The binder covers a mixed surface on the bacterial nucleoside-triphosphatase THEP1, where short stretches of helix meet loops and strands, and nonpolar side chains lie among charged ones. Every structure and binding effect here is computed, and none of these binders has been made or tested.

The target sequence: MVRPTDSLVESRPHLLITGRPGVGKTTLIRQVAERLAPHAAGFYTLEVRDAAGHRVGFEIVTLDGERRLLAHVNLQTPYRVSRYGVDVRAMDAVAVAALERGLTEPSIAFLIVDEIARMELFSRAFVRALERALLSPKRLIATLQQSAHPVIERIRARDDVELWELTPANRSTMLARVLERVNPSPR

The starting minibinder, 66 residues long: MEERPFFNFRYMTPEMKRLFLEFLREARRLTGKKEFTEEELEDLFEIFLNLYFQAQDEKDEDDDDR

Structure prediction before any mutation:
Amino acid sequence: MVRPTDSLVESRPHLLITGRPGVGKTTLIRQVAERLAPHAAGFYTLEVRDAAGHRVGFEIVTLDGERRLLAHVNLQTPYRVSRYGVDVRAMDAVAVAALERGLTEPSIAFLIVDEIARMELFSRAFVRALERALLSPKRLIATLQQSAHPVIERIRARDDVELWELTPANRSTMLARVLERVNPSPR
Amino acid sequence: MEERPFFNFRYMTPEMKRLFLEFLREARRLTGKKEFTEEELEDLFEIFLNLYFQAQDEKDEDDDDR
């Protein structure tokens, strides 16, 4: 007897990837997004380094290639994480807009967010867009900061998210595991 | 489905909740208000989180994480 499958109503369609800083979360999620093109939309945050190679900030880069400074040691704003001032308007104008375009575009099945972390969470618009993404029929694939931030805890506690940790030990196989989970090949 | 605040008291650690209640007590004293609206509580919660995590950043001064 053939039953209707739960593949139409997957219990955990959203995948969150956590891990220590520097373990390679951004590299992994960019590789995933490249394999899901052109059905993915959203953004990454990339390090900004000075000429000496020191990290001085972070830049939003959308999957469409739009770029905007998110945070910098020289930004004077009321929103700070460690030594970085955060430009919340950059989140609203660029990152949230990219996520919202993905939410409305019928050809997009996957929403890419790197990272759900303190800097991004200063944006109330981002929090609202994340909640829309989590309630949508699309699949969120996101990196998640290891933090006790209440929004992060709320997202982690959802029944429809699956949380994986990227480690040095599993890093070499994680891309294949993610792709099999979210976009399995026909057999 | 959540239609209310971006930050939810339910998801605070016990330490964070205790400190937030102390923060609210001081805010009531300074403003003279007996109660805050939900919007005011959300704004106070956001301010509290900034202070809480700034203090964590100072304890971990060699932490260059985002």
């Amino acid at each position: 007897m053939v039953r209707p499958t739960d593949s139409l109503v997957e219990s955990r369609p959203h995948l969150l990837i956590t891990g220590r800083p520097g373990v390679g979360k951004t590299t992994l999620i960019r590789q995933v997004a490249e394999r899901l093109a052109p059905h993915a939309a959203g953004f990454y945050t990339l390090e900004v380094r000075d000429a000496a190679g020191h990290r001085v900030g972070f830049e939003i880069v959308t999957l469409d290639g739009e770029r905007r400074l998110l945070a910098h040691v020289n930004l004077q704003t009321p929103y700070r994480v460690s030594r970085y001032g955060v430009d919340v308007r950059a989140m609203d104008a660029v990152a949230v807009a990219a996520l919202e375009r993905g939410l409305t575009e019928p050809s997009i099945a996957f929403l890419i967010v790197d990272e759900i972390a303190r800097m991004e969470l200063f944006s109330r618009a981002f929090v609202r867009a994340l909640e829309r993404a989590l309630l949508s029929p699309k699949r969120l694939i996101a990196t998640l900061q290891q933090s006790a931030h209440p929004v992060i805890e709320r997202i982690r506690a959802r029944d429809d998210v699956e949380l994986w940790e990227l480690t040095p030990a599993n890093r070499s196989t994680m891309l294949a595991r993610v792709l099999e989970r979210v976009n399995p090949s026909p057999r | 489905m959540e239609e209310r605040p971006f930050f939810n008291f339910r998801y605070m650690t016990p330490e964070m909740k205790r400190l937030f209640l102390e923060f609210l007590r001081e805010a009531r004293r300074l403003t003279g208000k007996k109660e805050f609206t939900e919007e005011e509580l959300e704004d106070l919660f956001e301010i509290f989180l900034n202070l809480y995590f700034q203090a964590q950043d100072e304890k971990d001064e060699d932490d260059d994480d985002r």

Each candidate adds mutations to the reference, the best design so far. Target residues are always marked as such, and all others belong to the binder.

## Positions 6, 45 and 57

Loop residue F6 touches target V127 and R154. On helix 3, F45 rests on target P150, while D57 pairs with target R118 and hydrogen-bonds to the backbone of target S82. Would a candidate with F6Y, F45W and D57L bind better or worse than the reference?

Far worse, by prediction, with no reliable placement on the target. Leucine can make neither of the aspartate's polar bonds, but any of these mutations could be responsible.

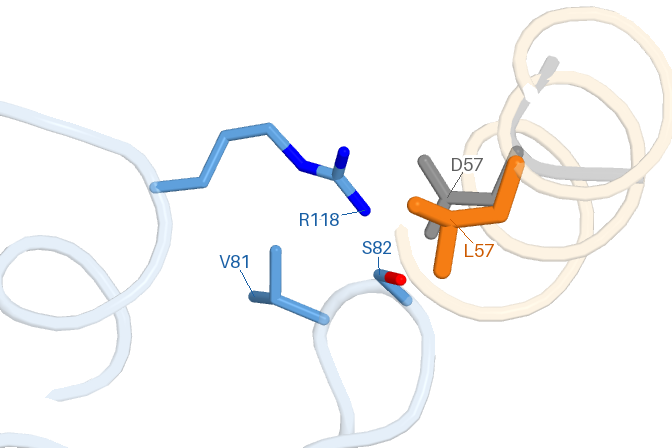
D57L near target V81, S82 and R118, with the old side chain gray, the new one orange and target residues blue. The close-ups each come from a single predicted structure, whose polar contacts are dashed; the discussion ignores those that don't recur across predictions.

## Both ends of the chain

In the C-terminal tail, D63 grazes target S82, and R66 reaches target T45, F58, M119 and Q145 while forming salt bridges with target E115 and E120. Would D63N and R66N, along with F6T at the contact with target V127 and R154, make binding worse or better?

Worse, in the model. The binder moves, neither asparagine holds a contact, T6 only brushes target R154, and D64 loses its bonds to target R55, R83 and Y84. Removing R66's long, positive side chain plausibly unmoors the tail.

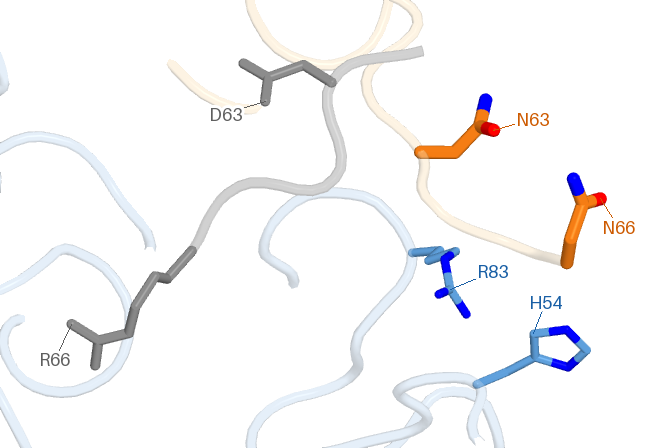
R66N and D63N, with target H54 and R83.

## An aromatic ring on helix 3

F53 lies against target R118 and H149. Does F53T strengthen binding?

No, predicted binding is far weaker, and no dependable pose emerges. This mutation stands alone, so the loss belongs to position 53. Threonine is probably too small to replace a broad ring against the flat faces of arginine and histidine.

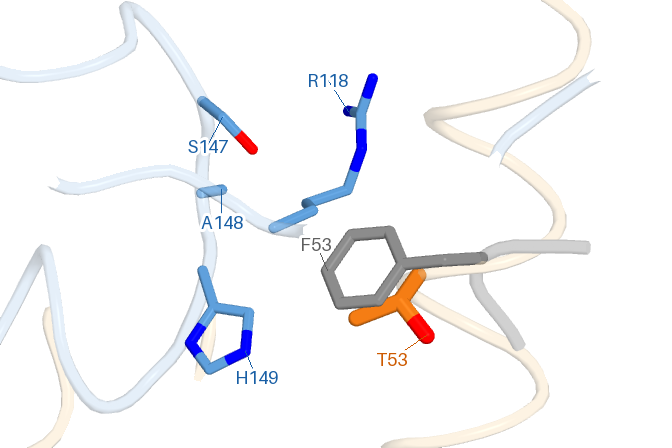
F53T beside target R118, S147, A148 and H149.

## Positions 49, 54 and 65

On helix 3, L49 meets target P150 and Q54 skims target R80 and R118; in the tail, D65 touches target P21. Do L49M, Q54E and D65G undermine what the reference does well?

Yes, they are predicted to weaken binding. M49 keeps the proline contact and E54 still skims target R118, but G65 trades target P21 for glancing contacts nearby. Glycine may loosen the tail, though its share is uncertain.

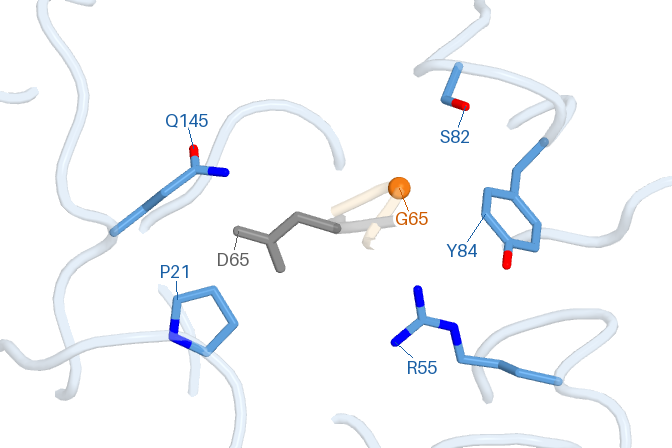
D65G among target P21, R55, S82, Y84 and Q145.

## Positions 2, 49 and 53

E2 has no lasting contact, L49 rests on target P150, and F53 on target R118 and H149. What would you expect from E2P, L49I and F53W?

Expect much weaker binding, as the model cannot settle on a complex. Tryptophan's larger ring or isoleucine's branch near the backbone may fit poorly, but neither is tried alone.

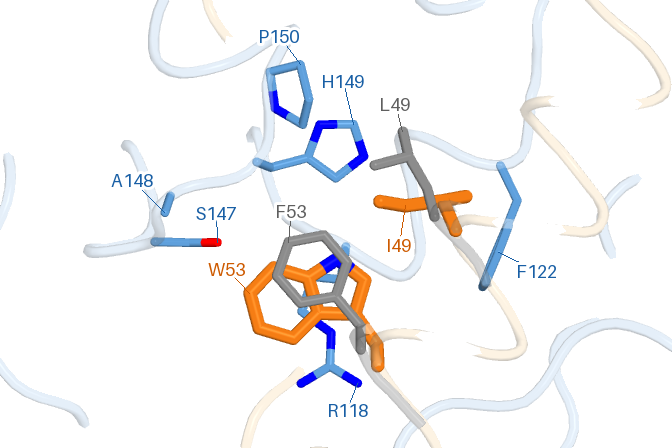
F53W and L49I near target R118, F122, H149 and P150.

## Three acidic residues

E46, on helix 3, forms a salt bridge with target R124. D57 bonds to target S82 and R118, and D65 touches target P21. Do E46Y, D57V and D65E make the binder bind better?

No, computed binding is worse. Y46 lies against target R124, E65 stays with target P21, and R66 gains a backbone hydrogen bond to target R118. V57 touches target V81 and S82 but forfeits the aspartate's polar bonds, a plausible cost.

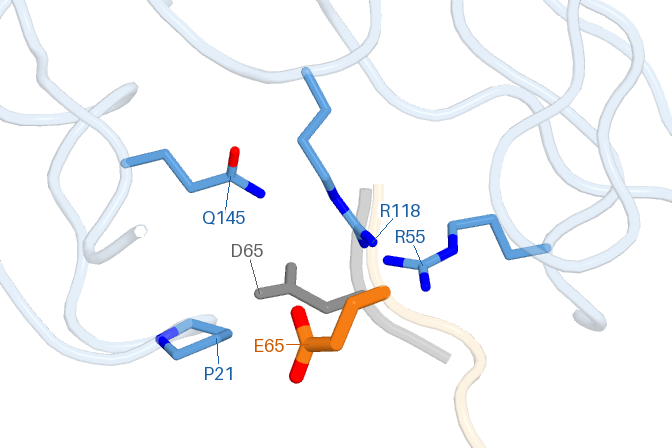
D65E with target P21, R55, R118 and Q145.

## Position 46 alone

Take just E46Y, replacing the glutamate paired with target R124. Would this candidate bind better or worse than the reference?

Better, the prediction says, and it becomes the reference. Tyrosine lies against target R124 while E42 picks up a salt bridge to it, so the arginine seems to gain an aromatic neighbor without giving up a charged one. Q54 also gains a hydrogen bond to the backbone of target P78. The previous loss therefore points to D57V, D65E or both.

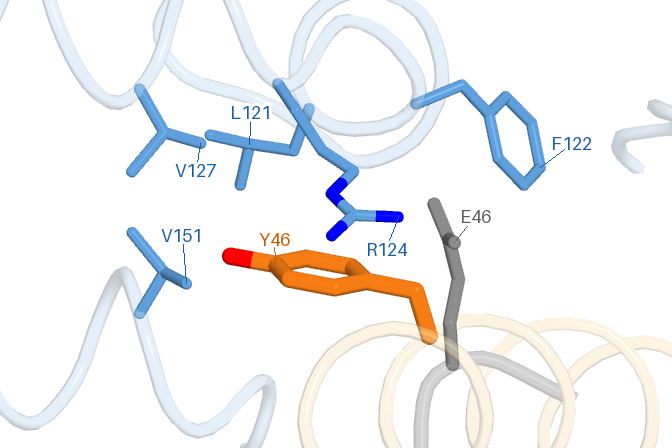
E46Y near target L121, F122, R124, V127 and V151.

## Near the N-terminus

Loop residue R4 has no regular partner on the target. Would R4K make binding worse or better?

Neither, as modelled, so the reference stays. Lysine keeps the charge and likewise finds no partner. Elsewhere, P5 gains a backbone hydrogen bond to target R154 and D63 loses one to target S82.

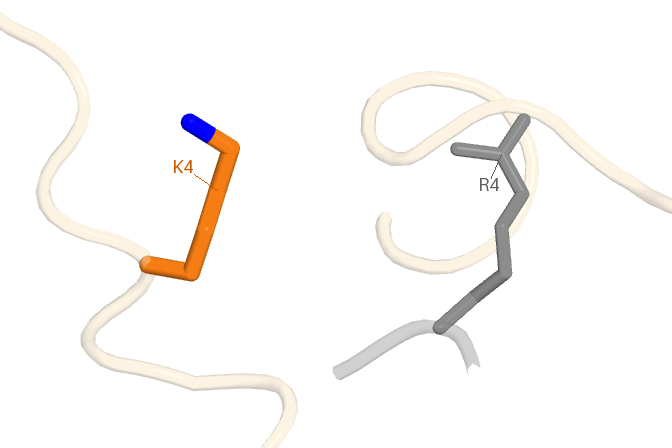
R4K, with no target residue close enough to draw.

## One more methylene

D57 bonds to target R118 and the backbone of target S82. Does D57E, with the same charge and a longer reach, strengthen binding?

No, predicted binding falls sharply. E57 keeps both bonds and touches target V81, yet D63 loses its hydrogen bond to target S82, and D64 lets go of target R83 and Y84. The extra length apparently displaces the tail, suggesting that this position needs a short side chain as well as a charge.

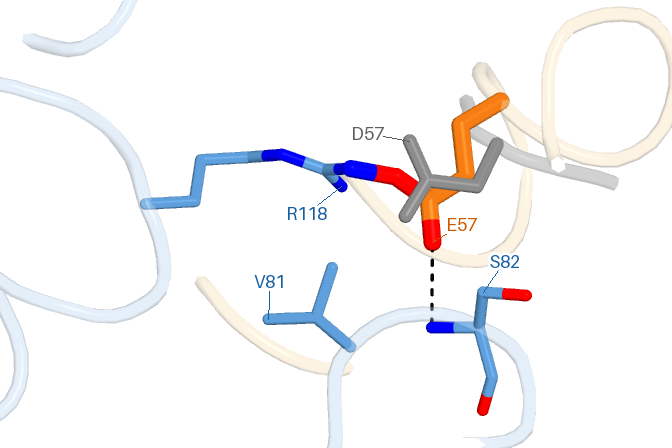
D57E beside target V81, S82 and R118.

## Charges in the tail

Y46 lies against target R124, D64 bonds to target R55, R83 and Y84, and R66 pairs with target E115 and E120. Do Y46Q, D64R and R66M undermine the reference?

Yes, severely, according to the model. The binder shifts, Q46 turns to target F122, and M66 makes only faint contacts. R64 takes over R66's salt bridges, suggesting that this site attracts arginine, but D64's own bonds are gone.

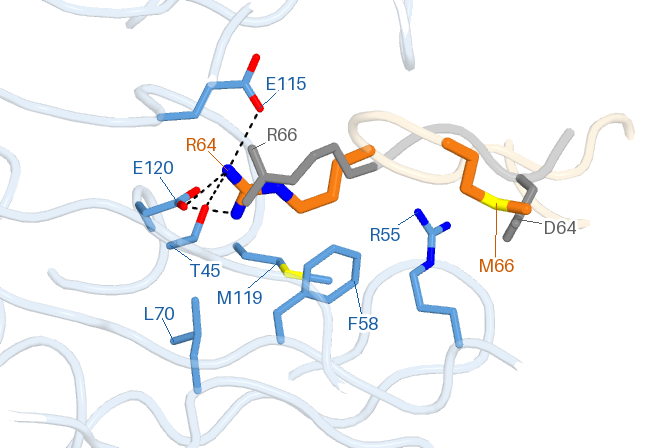
R66M and D64R with target T45, R55, F58, E115, M119 and E120.

## Three aromatic residues

Y11, on helix 1, touches target P150, E153 and R154. F45 also meets target P150, and F53 meets target R118 and H149. What would you expect from Y11H, F45W and F53E?

Expect far weaker binding, with no credible pose predicted. Glutamate might seem a partner for target R118, but it removes the ring that position 53 appears to need. The other mutations may contribute too.

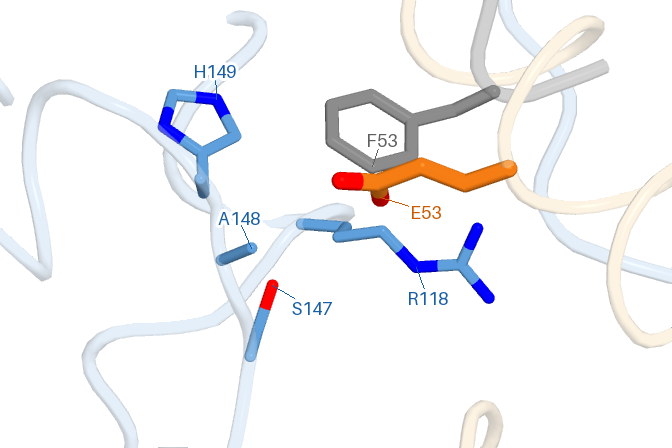
F53E beside target R118, S147, A148 and H149.

## Three aspartates

D43, on helix 3, pairs with target R124, D57 with target R118, and D64 with target R55 and R83. Do D43G, D57E and D64Y improve binding?

No, it is computed to be much worse. E57 keeps its polar bonds, but G43 and Y64 lose their salt bridges and scarcely reach the target. D57E is already costly alone, so the price of the others is unclear.

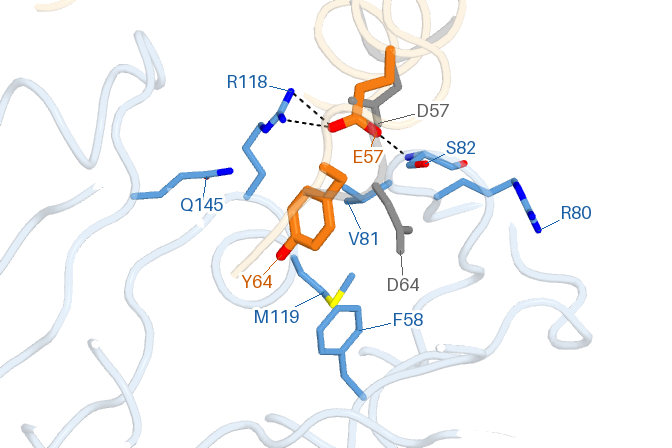
D64Y and D57E near target R80, V81, S82, R118 and M119.

## Positions 12, 13 and 66

In the loop after helix 1, M12 touches target P150 and T13 grazes target A148. R66 pairs with target E115 and E120. Would M12Y, T13A and R66H bind better or worse than the reference?

Worse, by prediction. Y12 keeps the proline contact, while A13 and H66 hold none. Histidine, shorter and mostly uncharged, is probably a poor substitute between the target's glutamates.

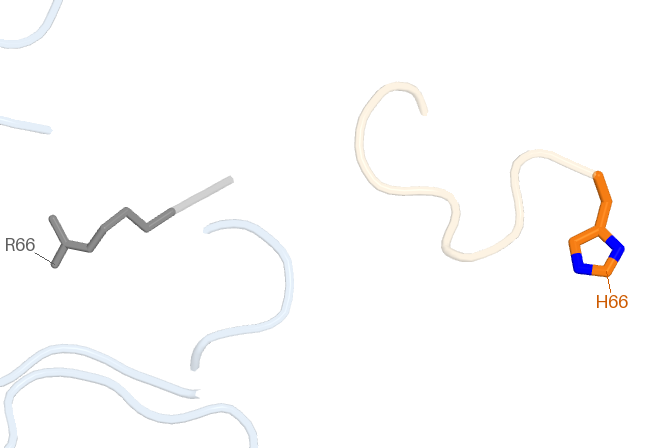
R66H, with no target residue close enough to draw.

## Positions 49, 53 and 66

L49 meets target P150, F53 meets target R118 and H149, and R66 lies by target F58 and M119 as it bridges to target E115 and E120. Would L49Q, F53L and R66F make binding worse or better?

Much worse in the model, which finds no trustworthy placement. A nonpolar contact turns polar, a ring disappears and a charge is lost, and any of these could explain it.

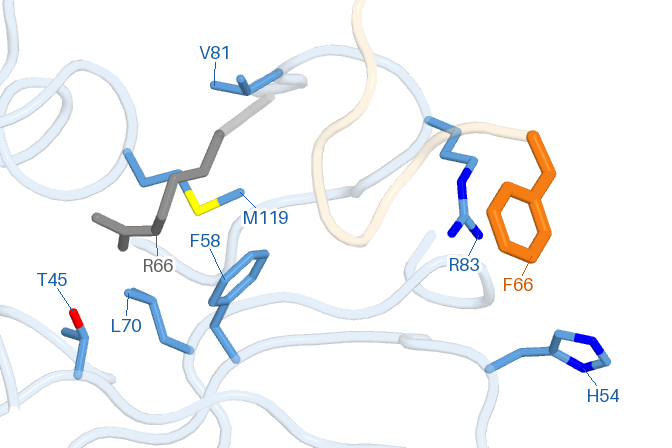
R66F with target T45, F58, L70, V81, R83 and M119.

## Helices 1 and 2

N8 and F9, on helix 1, make no consistent target contact, while M16, on helix 2, touches target A148 and P150. Do N8W, F9V and M16Q strengthen binding?

Yes, predicted binding is far stronger, and this candidate becomes the reference. W8 covers target P150, V151 and R154, Q16 hydrogen-bonds to the backbone of target A148, and V9 stays clear. F7 now meets target R154, though E42 leaves target R124. The tryptophan's broad new contact is a likely contributor, but the credit cannot be divided.

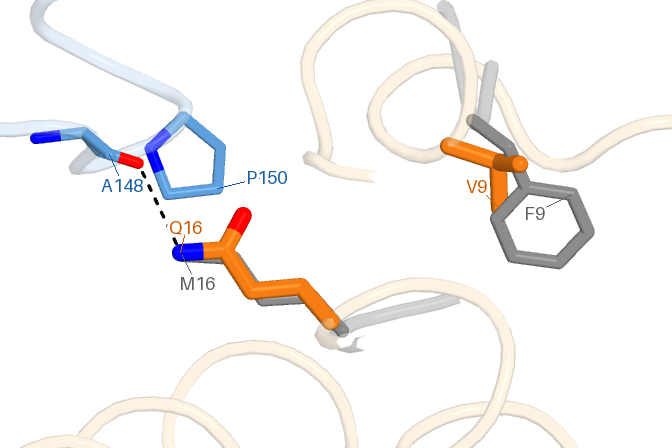
M16Q and F9V, with target A148 and P150.

## A charge reversal

R18, on helix 2, has no steady partner on the target. Does R18E undermine what the reference does well?

No, it keeps pace in the prediction, and the reference is retained. E18 also stays off the target, which probably explains why the charge matters little.

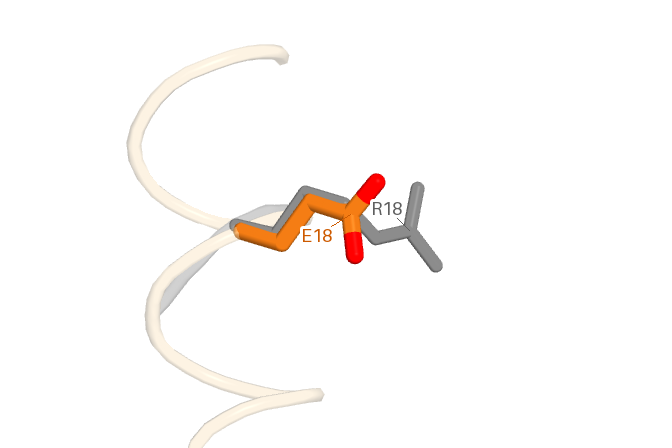
R18E, with no target residue close enough to draw.

## Along helix 3

E39 holds no target contact, Y46 lies against target R124, and D57 bonds to target S82 and R118. What would you expect from E39D, Y46V and D57E?

Expect much weaker binding, on this prediction. The binder repositions: V46 meets target Y79 and F122, D39 and E57 hold no contact, W8 leaves target P150 and R154, and F7 moves toward target R124. D57E is a suspect from its earlier result, and losing the tyrosine may add to the damage.

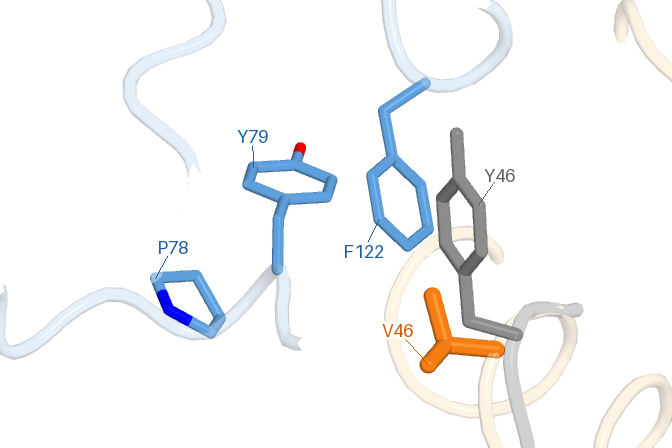
Y46V near target P78, Y79 and F122.

## What this target wants

The best design carries N8W, F9V, M16Q and E46Y. It has a confidently modelled interface and is predicted to bind far better than the start.

Its sequence: MEERPFFWVRYMTPEQKRLFLEFLREARRLTGKKEFTEEELEDLFYIFLNLYFQAQDEKDEDDDDR

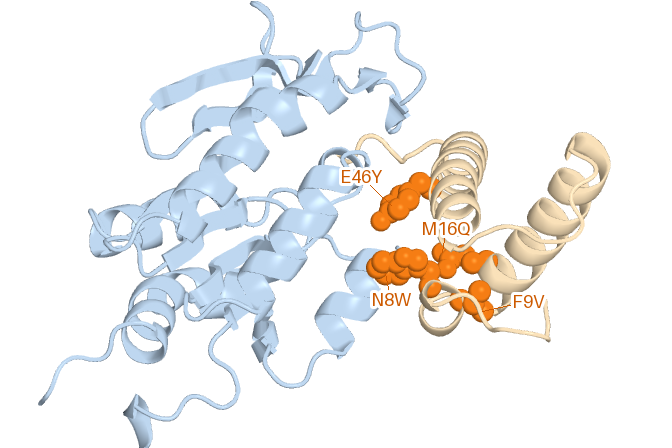
The final complex, with the target pale blue, the binder pale orange and side chains that differ from the start as orange spheres.

The predictions favor aromatic and nonpolar cover around target P150 and R154, supplied by F7, W8, Y11, F45 and L49, with Q16 bonding to the target backbone nearby. They favor tyrosine at 46 against target R124, with acidic D43 alongside, phenylalanine at 53 against target R118 and H149, and a short aspartate at 57 for target S82 and R118. In the tail, they favor acidic D64 near target R83 and a long, positive R66 reaching target E115 and E120.

The evidence is firmest at 46, 53 and 57, where single mutations isolate the effect. The predictions argue against shrinking F53 or lengthening D57 and, less directly, against removing the tail's charges. Positions 4 and 18, off the interface, tolerate the mutations tried.